Q: A histidine sits on a helix of the target, a bacterial GNAT family N-acetyltransferase, among acidic and hydrophobic side chains. The binder facing it is a nanobody, numbered sequentially rather than by an antibody scheme.

Target: MKQYRIDELRPKDHEEIKAYFEERFGSSQMEGVYWIPLDPDLLDEVQAAHAECQPFYFAVVLQPTTISFEFLIRTRNRVRCDCIRYANDAQRDSIIHFADSIFETLKILT

Starting nanobody: QVQLVESGGGLVQAEGSLRLSCLVSGDISSIYLMGWYRQAPGKQREFVARIGSSGSTKYADSVRGRFTISKDNSKKTLYLQMGSLQPEDTAVYYCRLYNVFGYWGQGTQVTVSS

Modelled complex:
């Protein structure tokens, strides 16, 4: 599974999600793309050993009618590295939990 | 607004057992990934166990075979059944919910006497 995606956002949903992310993670450098820190306690062995690559992130891509939580775990410090890989089961659970908690808080129907 | 409240700690003799509970309350409908940590005096907080949405578990080597993590989604409660307790298991035990930010409970004291 490469992403957790919700389609058919209403304009109000999009506005509330954007405000939520900007308040907590700041304005995105690329429109609609937010880099969310991965919990360091959930790093795999390779990621934990790569101190120079830390911290690790996943992307949230917010568009007018969709939002996608990307499962590719990446770093801002390298373009290519063995530590850049798709989320394992625990990391994926954490990302989905994060997404669903936002939807519940903002009363977004999924 | 999510709150985690641990209970079930106490004083127990070596080789004894305890069952810890962690009640999850607040604006959350599902428990996906949760775990237990512990911190002994003068030491860093360390991982004990976690359980995922599929029911898959992970344990620290020091507790494998002695501790069992479980959850009850309908009661929003995480459990840690601790058996064959030893004095080195003495610590404050913390419940954690992993959701990027990570929520922690206030902890419950477990003391194992020889």
């Amino acid at each position: 599974m490469k992403q957790y995606r919700i389609d058919e956002l209403r304009p109000k949903d999009h506005e509330e999600i954007k405000a939520y992310f900007e308040e907590r993670f700041g304005s995105s450098q690329m429109e609609g793309v937010y880099w969310i820190p991965l919990d360091p306690d959930l790093l795999d062995e390779v990621q934990a050993a790569h101190a120079e690559c830390q911290p690790f992130y996943f992307a949230v891509v917010l568009q007018p009618t969709t939002i996608s939580f990307e499962f590719l775990i990446r770093t801002r410090n390298r373009v290519r590295c063995d530590c850049i890989r798709y989320a394992n089961d625990a990391q994926r659970d954490s990302i989905i939990h994060f997404a669903d908690s936002i939807f519940e808080t903002l009363k977004i129907l999924t | 607004q999510v709150q985690l409240v641990e209970s079930g700690g106490g004083l127990v003799q070596a080789e004894g057992s305890l069952r810890l509970s962690c009640l999850v309350s607040g604006d959350i409908s599902s428990i996906y990934l949760m775990g237990w940590y512990r911190q002994a005096p003068g030491k860093q907080r360390e991982f004990v166990a976690r359980i995922g949405s599929s029911g898959s578990t992970k344990y620290a080597d020091s507790v494998r075979g002695r501790f069992t993590i479980s959850k009850d989604n309908s009661k929003k409660t995480l459990y840690l059944q601790m058996g064959s307790l030893q004095p080195e298991d003495t610590a404050v035990y913390y419940c954690r919910l992993y959701n990027v930010f990570g929520y922690w409970g206030q902890g419950t004291q477990v003391t194992v006497s020889s």

How do they meet?

A: That histidine, the target's H97, touches the binder's CDR1 and CDR3 loops and shares its helix with D93, F98, D100 and E104. A target loop adds D39, D41 and L42. All structures and outcomes here are computed, so real binding may differ.

Q: Each mutant is made from the template, the best design so far. What does the binder replacement L33T do in CDR1?

A: It is predicted to be very harmful. L33 rests against the target's L42 and A90, and with threonine the model finds no reliable binding arrangement. A shorter, more polar side chain probably cannot cover that hydrophobic patch.

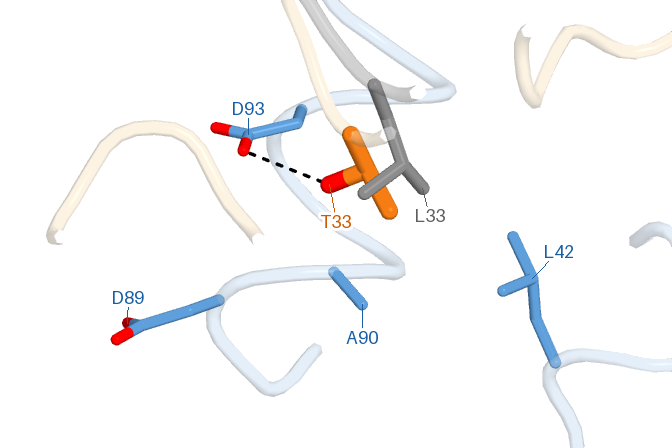
Close-up of L33T with target L42, D89, A90 and D93, showing the old side chain in gray, the new one in orange and the target's residues in blue. The close-ups each come from a single predicted structure, whose polar contacts are dashed; a bond that most other predictions lack is treated as absent in the text.

Q: And Y98A, in CDR3?

A: Predicted affinity falls sharply. Y98 lies against target L42 and hydrogen-bonds through its backbone to target H97. The alanine mutant has no dependable placement, which suggests that the ring's bulk matters.

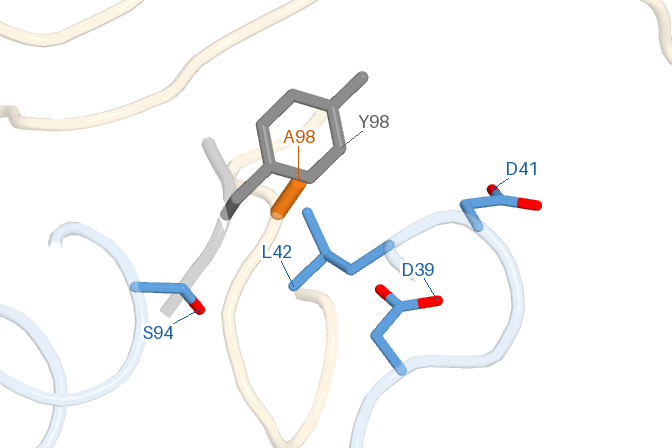
Y98A with target D39, D41, L42 and S94.

Q: What about Y32S, in CDR1?

A: Predicted affinity is far lower, and the binding geometry becomes uncertain. Y32 spans the target's D93, I96, H97 and D100, hydrogen-bonding to the last. Serine keeps a hydroxyl but presumably lacks the reach.

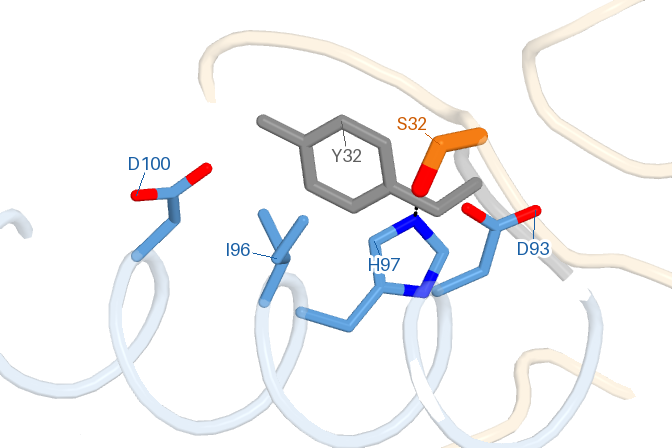
Y32S with target D93, I96, H97 and D100.

Q: How does I28L in CDR1 fare together with S53D in CDR2?

A: The pair is predicted to be very harmful. I28 touches target H97 and S53 hydrogen-bonds to target D93, while the mutant cannot be placed with confidence. An aspartate facing D93 may be repelled, but the two replacements cannot be judged separately.

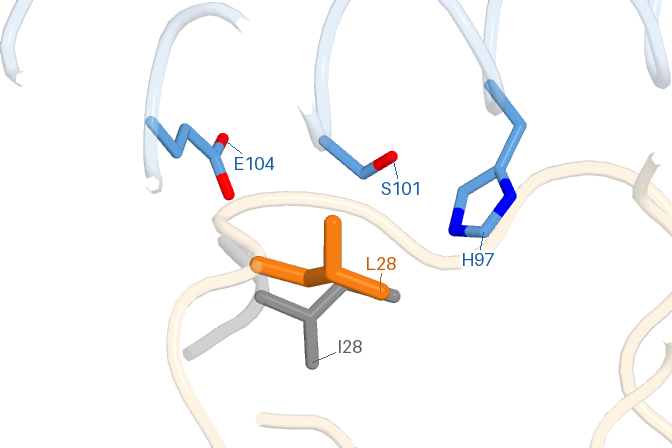
I28L with target H97, S101 and E104.

Q: What happens with N99H, in CDR3?

A: Predicted affinity barely moves, so N99 stays. Histidine keeps the contact with target H97, reaches target F98 and hydrogen-bonds to target S101. The binder's F101 meanwhile loses touch with F98, perhaps cancelling the gain.

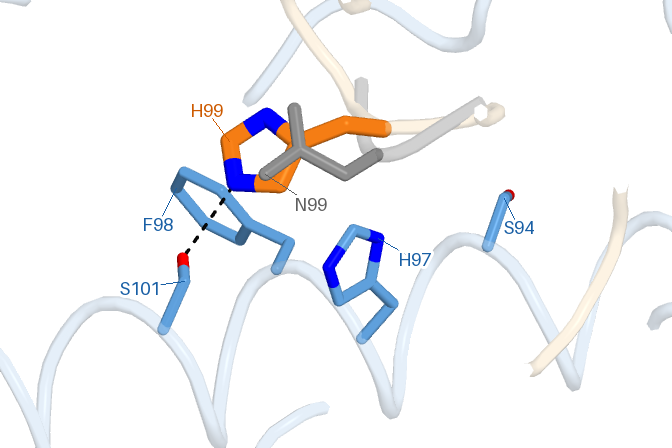
N99H with target S94, H97, F98 and S101.

Q: And N99S?

A: Predicted affinity rises, and this mutant becomes the template. Where asparagine leans on target H97, serine hydrogen-bonds to the backbone of target F98, so a small polar group seems to fit close to the helix. Elsewhere, the binder's D27 gains contact with target T105, while its Y37 loses a hydrogen bond to target D41.

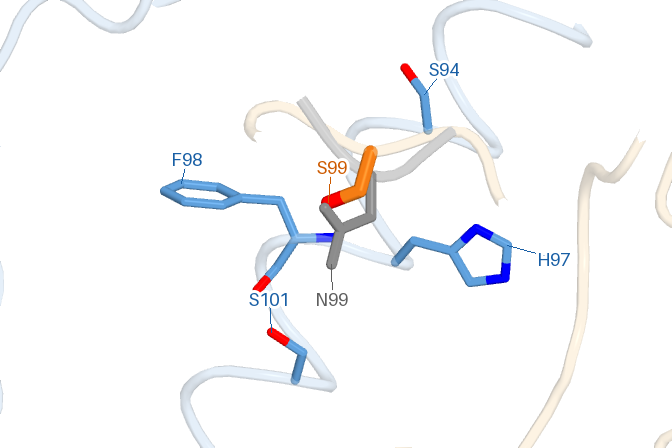
N99S with target S94, H97, F98 and S101.

Q: What does S99L do?

A: It lowers predicted affinity greatly. Leucine touches the target's H97 and S101 but cannot make serine's hydrogen bond to the F98 backbone. Since the bulky histidine is tolerated, lost polarity is a likelier cause than size alone.

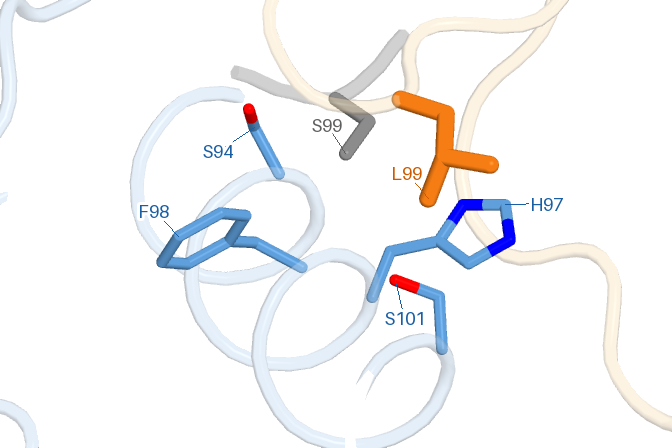
S99L with target S94, H97, F98 and S101.

Q: How about S29T, in CDR1?

A: It is predicted to be harmless but no improvement, so S29 remains. Both side chains carry a hydroxyl, and both hydrogen-bond to target E104.

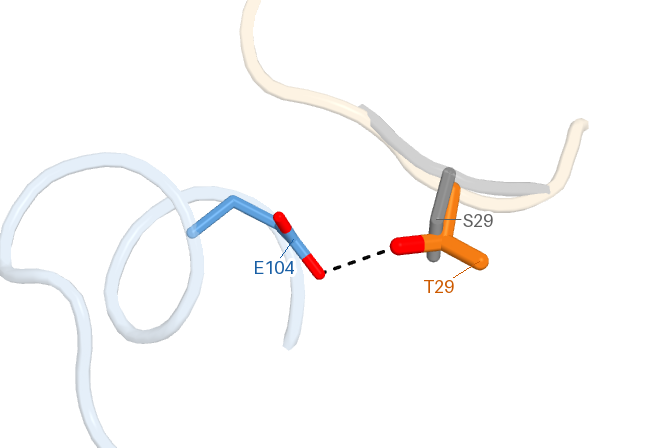
S29T with target E104.

Q: And Y32R?

A: This replacement is predicted to be helpful and joins S99 in the template. Arginine keeps tyrosine's contacts with the target's D93, I96 and H97, and trades the hydrogen bond to D100 for a salt bridge with D93. Its long stem and positive tip appear well suited to this acidic helix face.

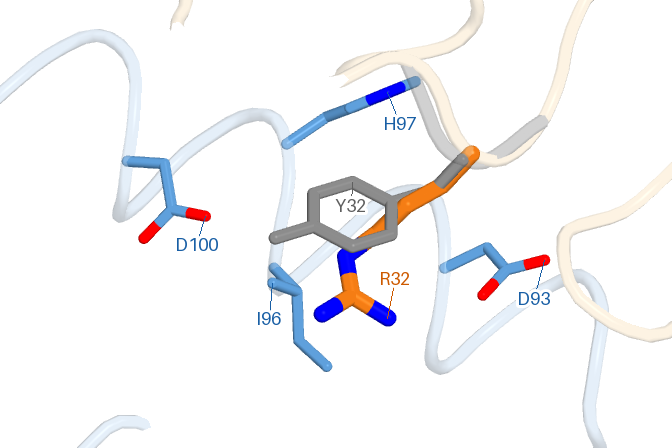
Y32R with target D93, I96, H97 and D100.

Q: What comes of S30I, in CDR1?

A: Predicted affinity is about the same, and the template keeps serine. Either side chain only grazes target H97. The salt bridge from the binder's R32 switches from target D93 to D100, apparently at little cost.

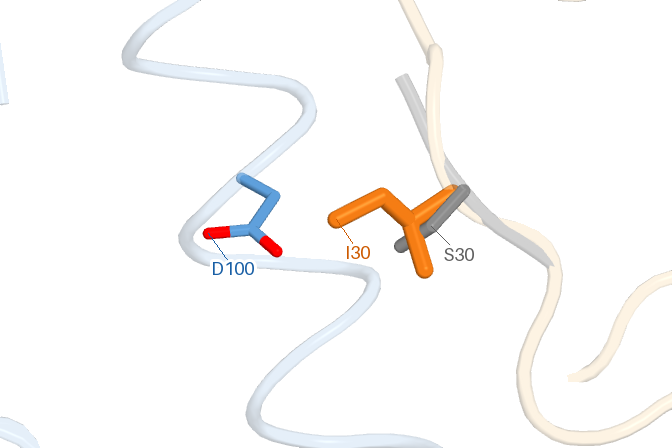
S30I with target D100.

Q: And S53N?

A: It is predicted to be harmless, though it is not adopted. Asparagine loses serine's side-chain hydrogen bond to target D93 but keeps the backbone one, so the hydroxyl itself seems dispensable.

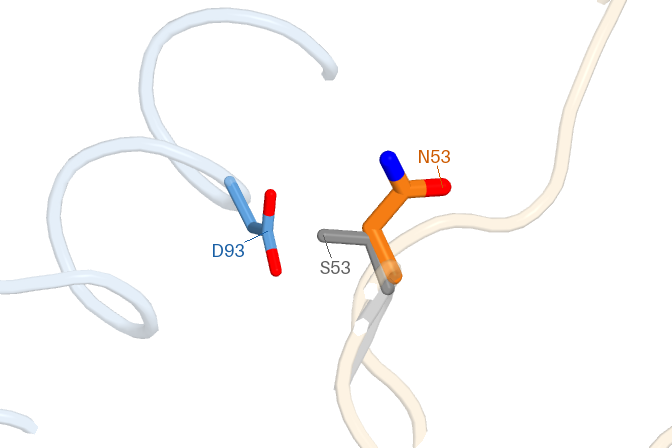
S53N with target D93.

Q: What if S29Y is combined with R32Y?

A: Predicted affinity falls steeply. Y29 settles against target D100, whereas serine only brushes target E104. Y32 regains its hydrogen bond to D100 but gives up the salt bridge with target D93, and the binder's D27 leaves target T105. Undoing Y32R probably contributes, but the share due to Y29 is unknown.

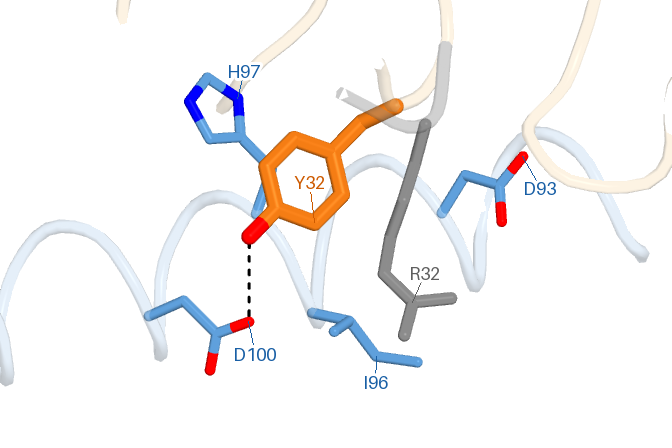
R32Y with target D93, I96, H97 and D100.

Q: What about F101Y, in CDR3?

A: Predicted affinity holds roughly steady, and F101 stays. Phenylalanine touches the target's R24, F25 and F98, while tyrosine keeps only F98. An aromatic ring beside F98 may be enough.

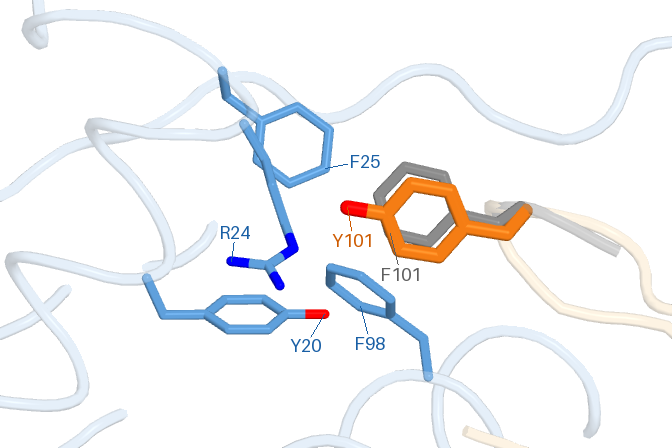
F101Y with target Y20, R24, F25 and F98.

Q: And I28R together with R96K, in CDR3?

A: Predicted affinity is higher, and both enter the template. Position 28 moves from target H97 to target E104, where a positive charge is plausibly welcome, although no salt bridge appears. K96 preserves arginine's salt bridges with the target's D39 and D41. The binder's D27 and S99 gain hydrogen bonds to H97, and its S29 gains one to the backbone of target S101. Neither replacement can be credited alone.

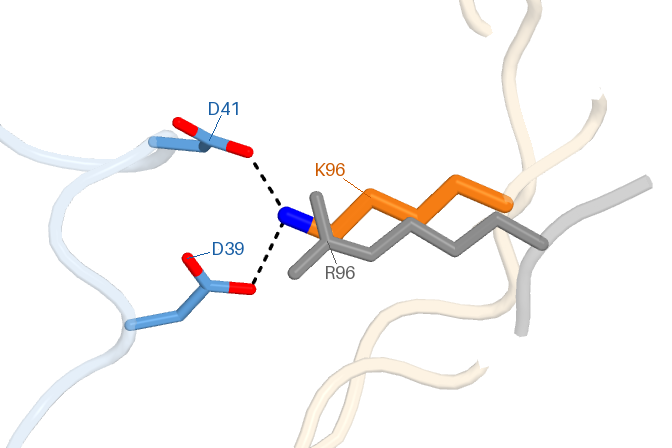
R96K with target D39 and D41.

Q: How does S53L fare?

A: It is predicted to be very harmful. The backbone hydrogen bond to target D93 survives, but the side-chain one goes, and the binder's S29 and S99 lose their bonds to the target backbone. As asparagine is tolerated here, the likely trouble is a hydrophobic group beside a carboxylate.

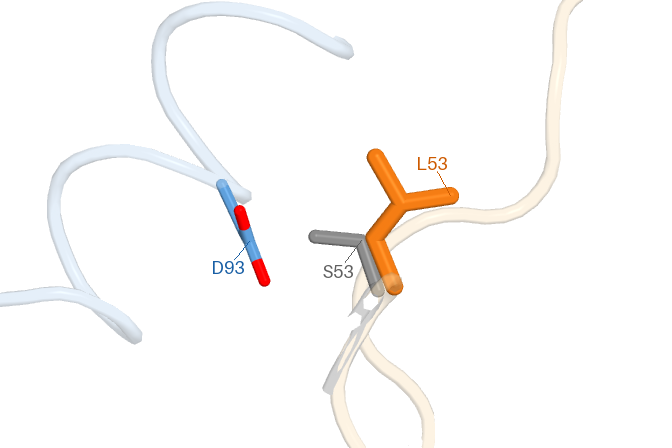
S53L with target D93.

Q: What does Y98L do?

A: Predicted affinity falls. Leucine still touches target L42, but the binder's L33, Y37 and V100 lose contact with the target's L42, D41 and I36, respectively. The ring may support the surrounding interface in a way that leucine only partly matches.

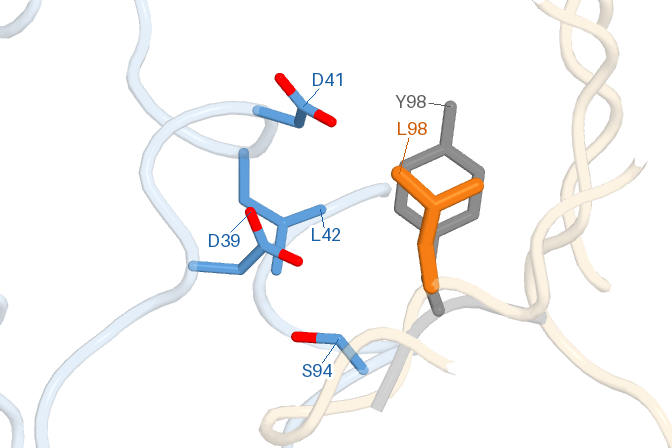
Y98L with target D39, D41, L42 and S94.

Q: And L33R?

A: Predicted affinity is much lower. Leucine's fit against the target's L42 and A90 gives way to no trustworthy arrangement at all. With threonine also disfavored, this spot seems to need a hydrophobic side chain, despite the acids nearby.

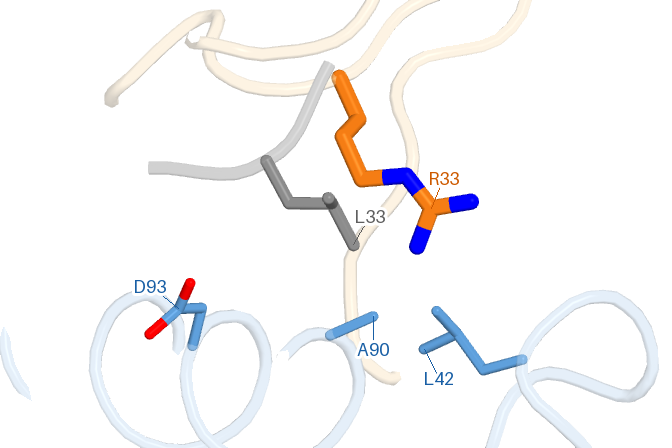
L33R with target L42, A90 and D93.

Q: What about L97T, in CDR3?

A: It is predicted to be highly harmful. The binder's L97 lies against target H97, which threonine hardly reaches. The binder's S99 also loses its hydrogen bond to H97, and its D27 comes close to the like-charged target E104. Leucine probably helps seat both loops around the histidine.

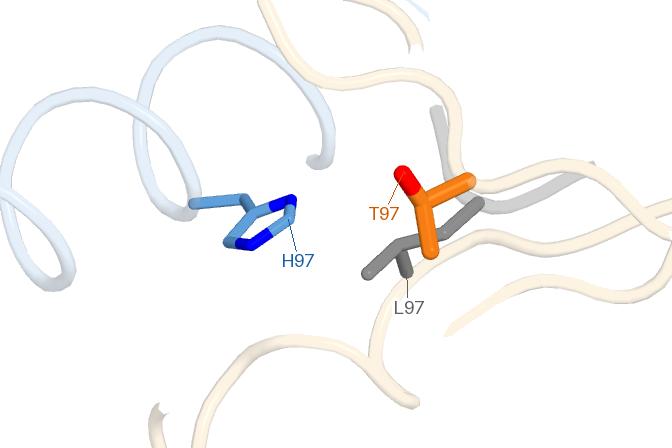
L97T with target H97.

Q: And S29N with G52K, in CDR2?

A: Predicted affinity drops a long way. S29 touches target D100 and hydrogen-bonds to the backbone of target S101, while asparagine only skims them. Glycine barely meets target D93, and lysine adds a salt bridge with target D89. That bridge does not rescue the pair, and either replacement could be responsible.

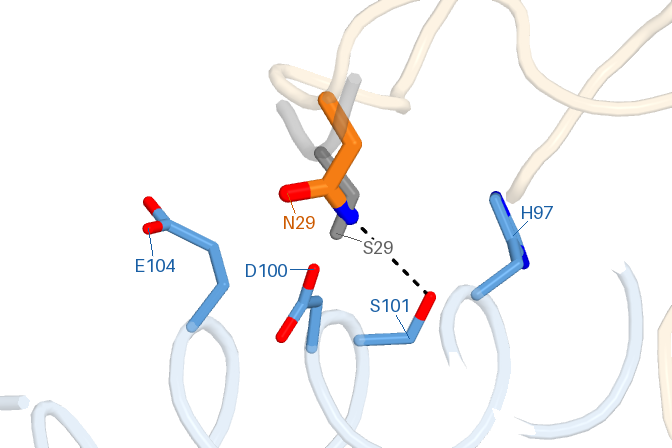
S29N with target H97, D100, S101 and E104.

Q: Which design is best overall?

A: The template carrying I28R, Y32R, R96K and N99S. Its predicted affinity is far higher than at the start, and its interface is modelled with confidence.

Final nanobody: QVQLVESGGGLVQAEGSLRLSCLVSGDRSSIRLMGWYRQAPGKQREFVARIGSSGSTKYADSVRGRFTISKDNSKKTLYLQMGSLQPEDTAVYYCKLYSVFGYWGQGTQVTVSS

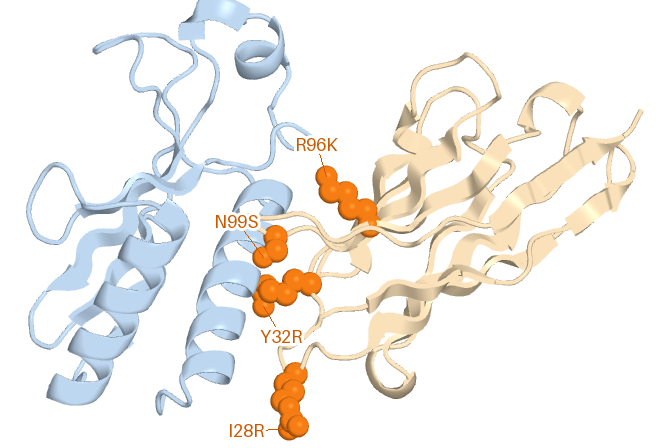
The whole final complex, with the target in pale blue, the binder in pale orange and the side chains that differ from the start as orange spheres.

Q: What does this target want from a binder?

A: The predictions favor a hydrophobic core, with the binder's L33 and Y98 on target L42 and its L97 on target H97. The binder's V100, never varied, and an aromatic ring at 101 cover the patch around target F98. Around that core, they favor arginine at binder position 32 by target D93, serine at 99 against the helix backbone, and a neutral polar residue at 53. Positive side chains at 28 and 96, facing the target's E104 and its D39 and D41, fit too, though their evidence comes only as a pair.

The predictions disfavor shrinking binder positions 32, 97 or 98, putting a polar or charged group at 33, and placing leucine at 53 or 99.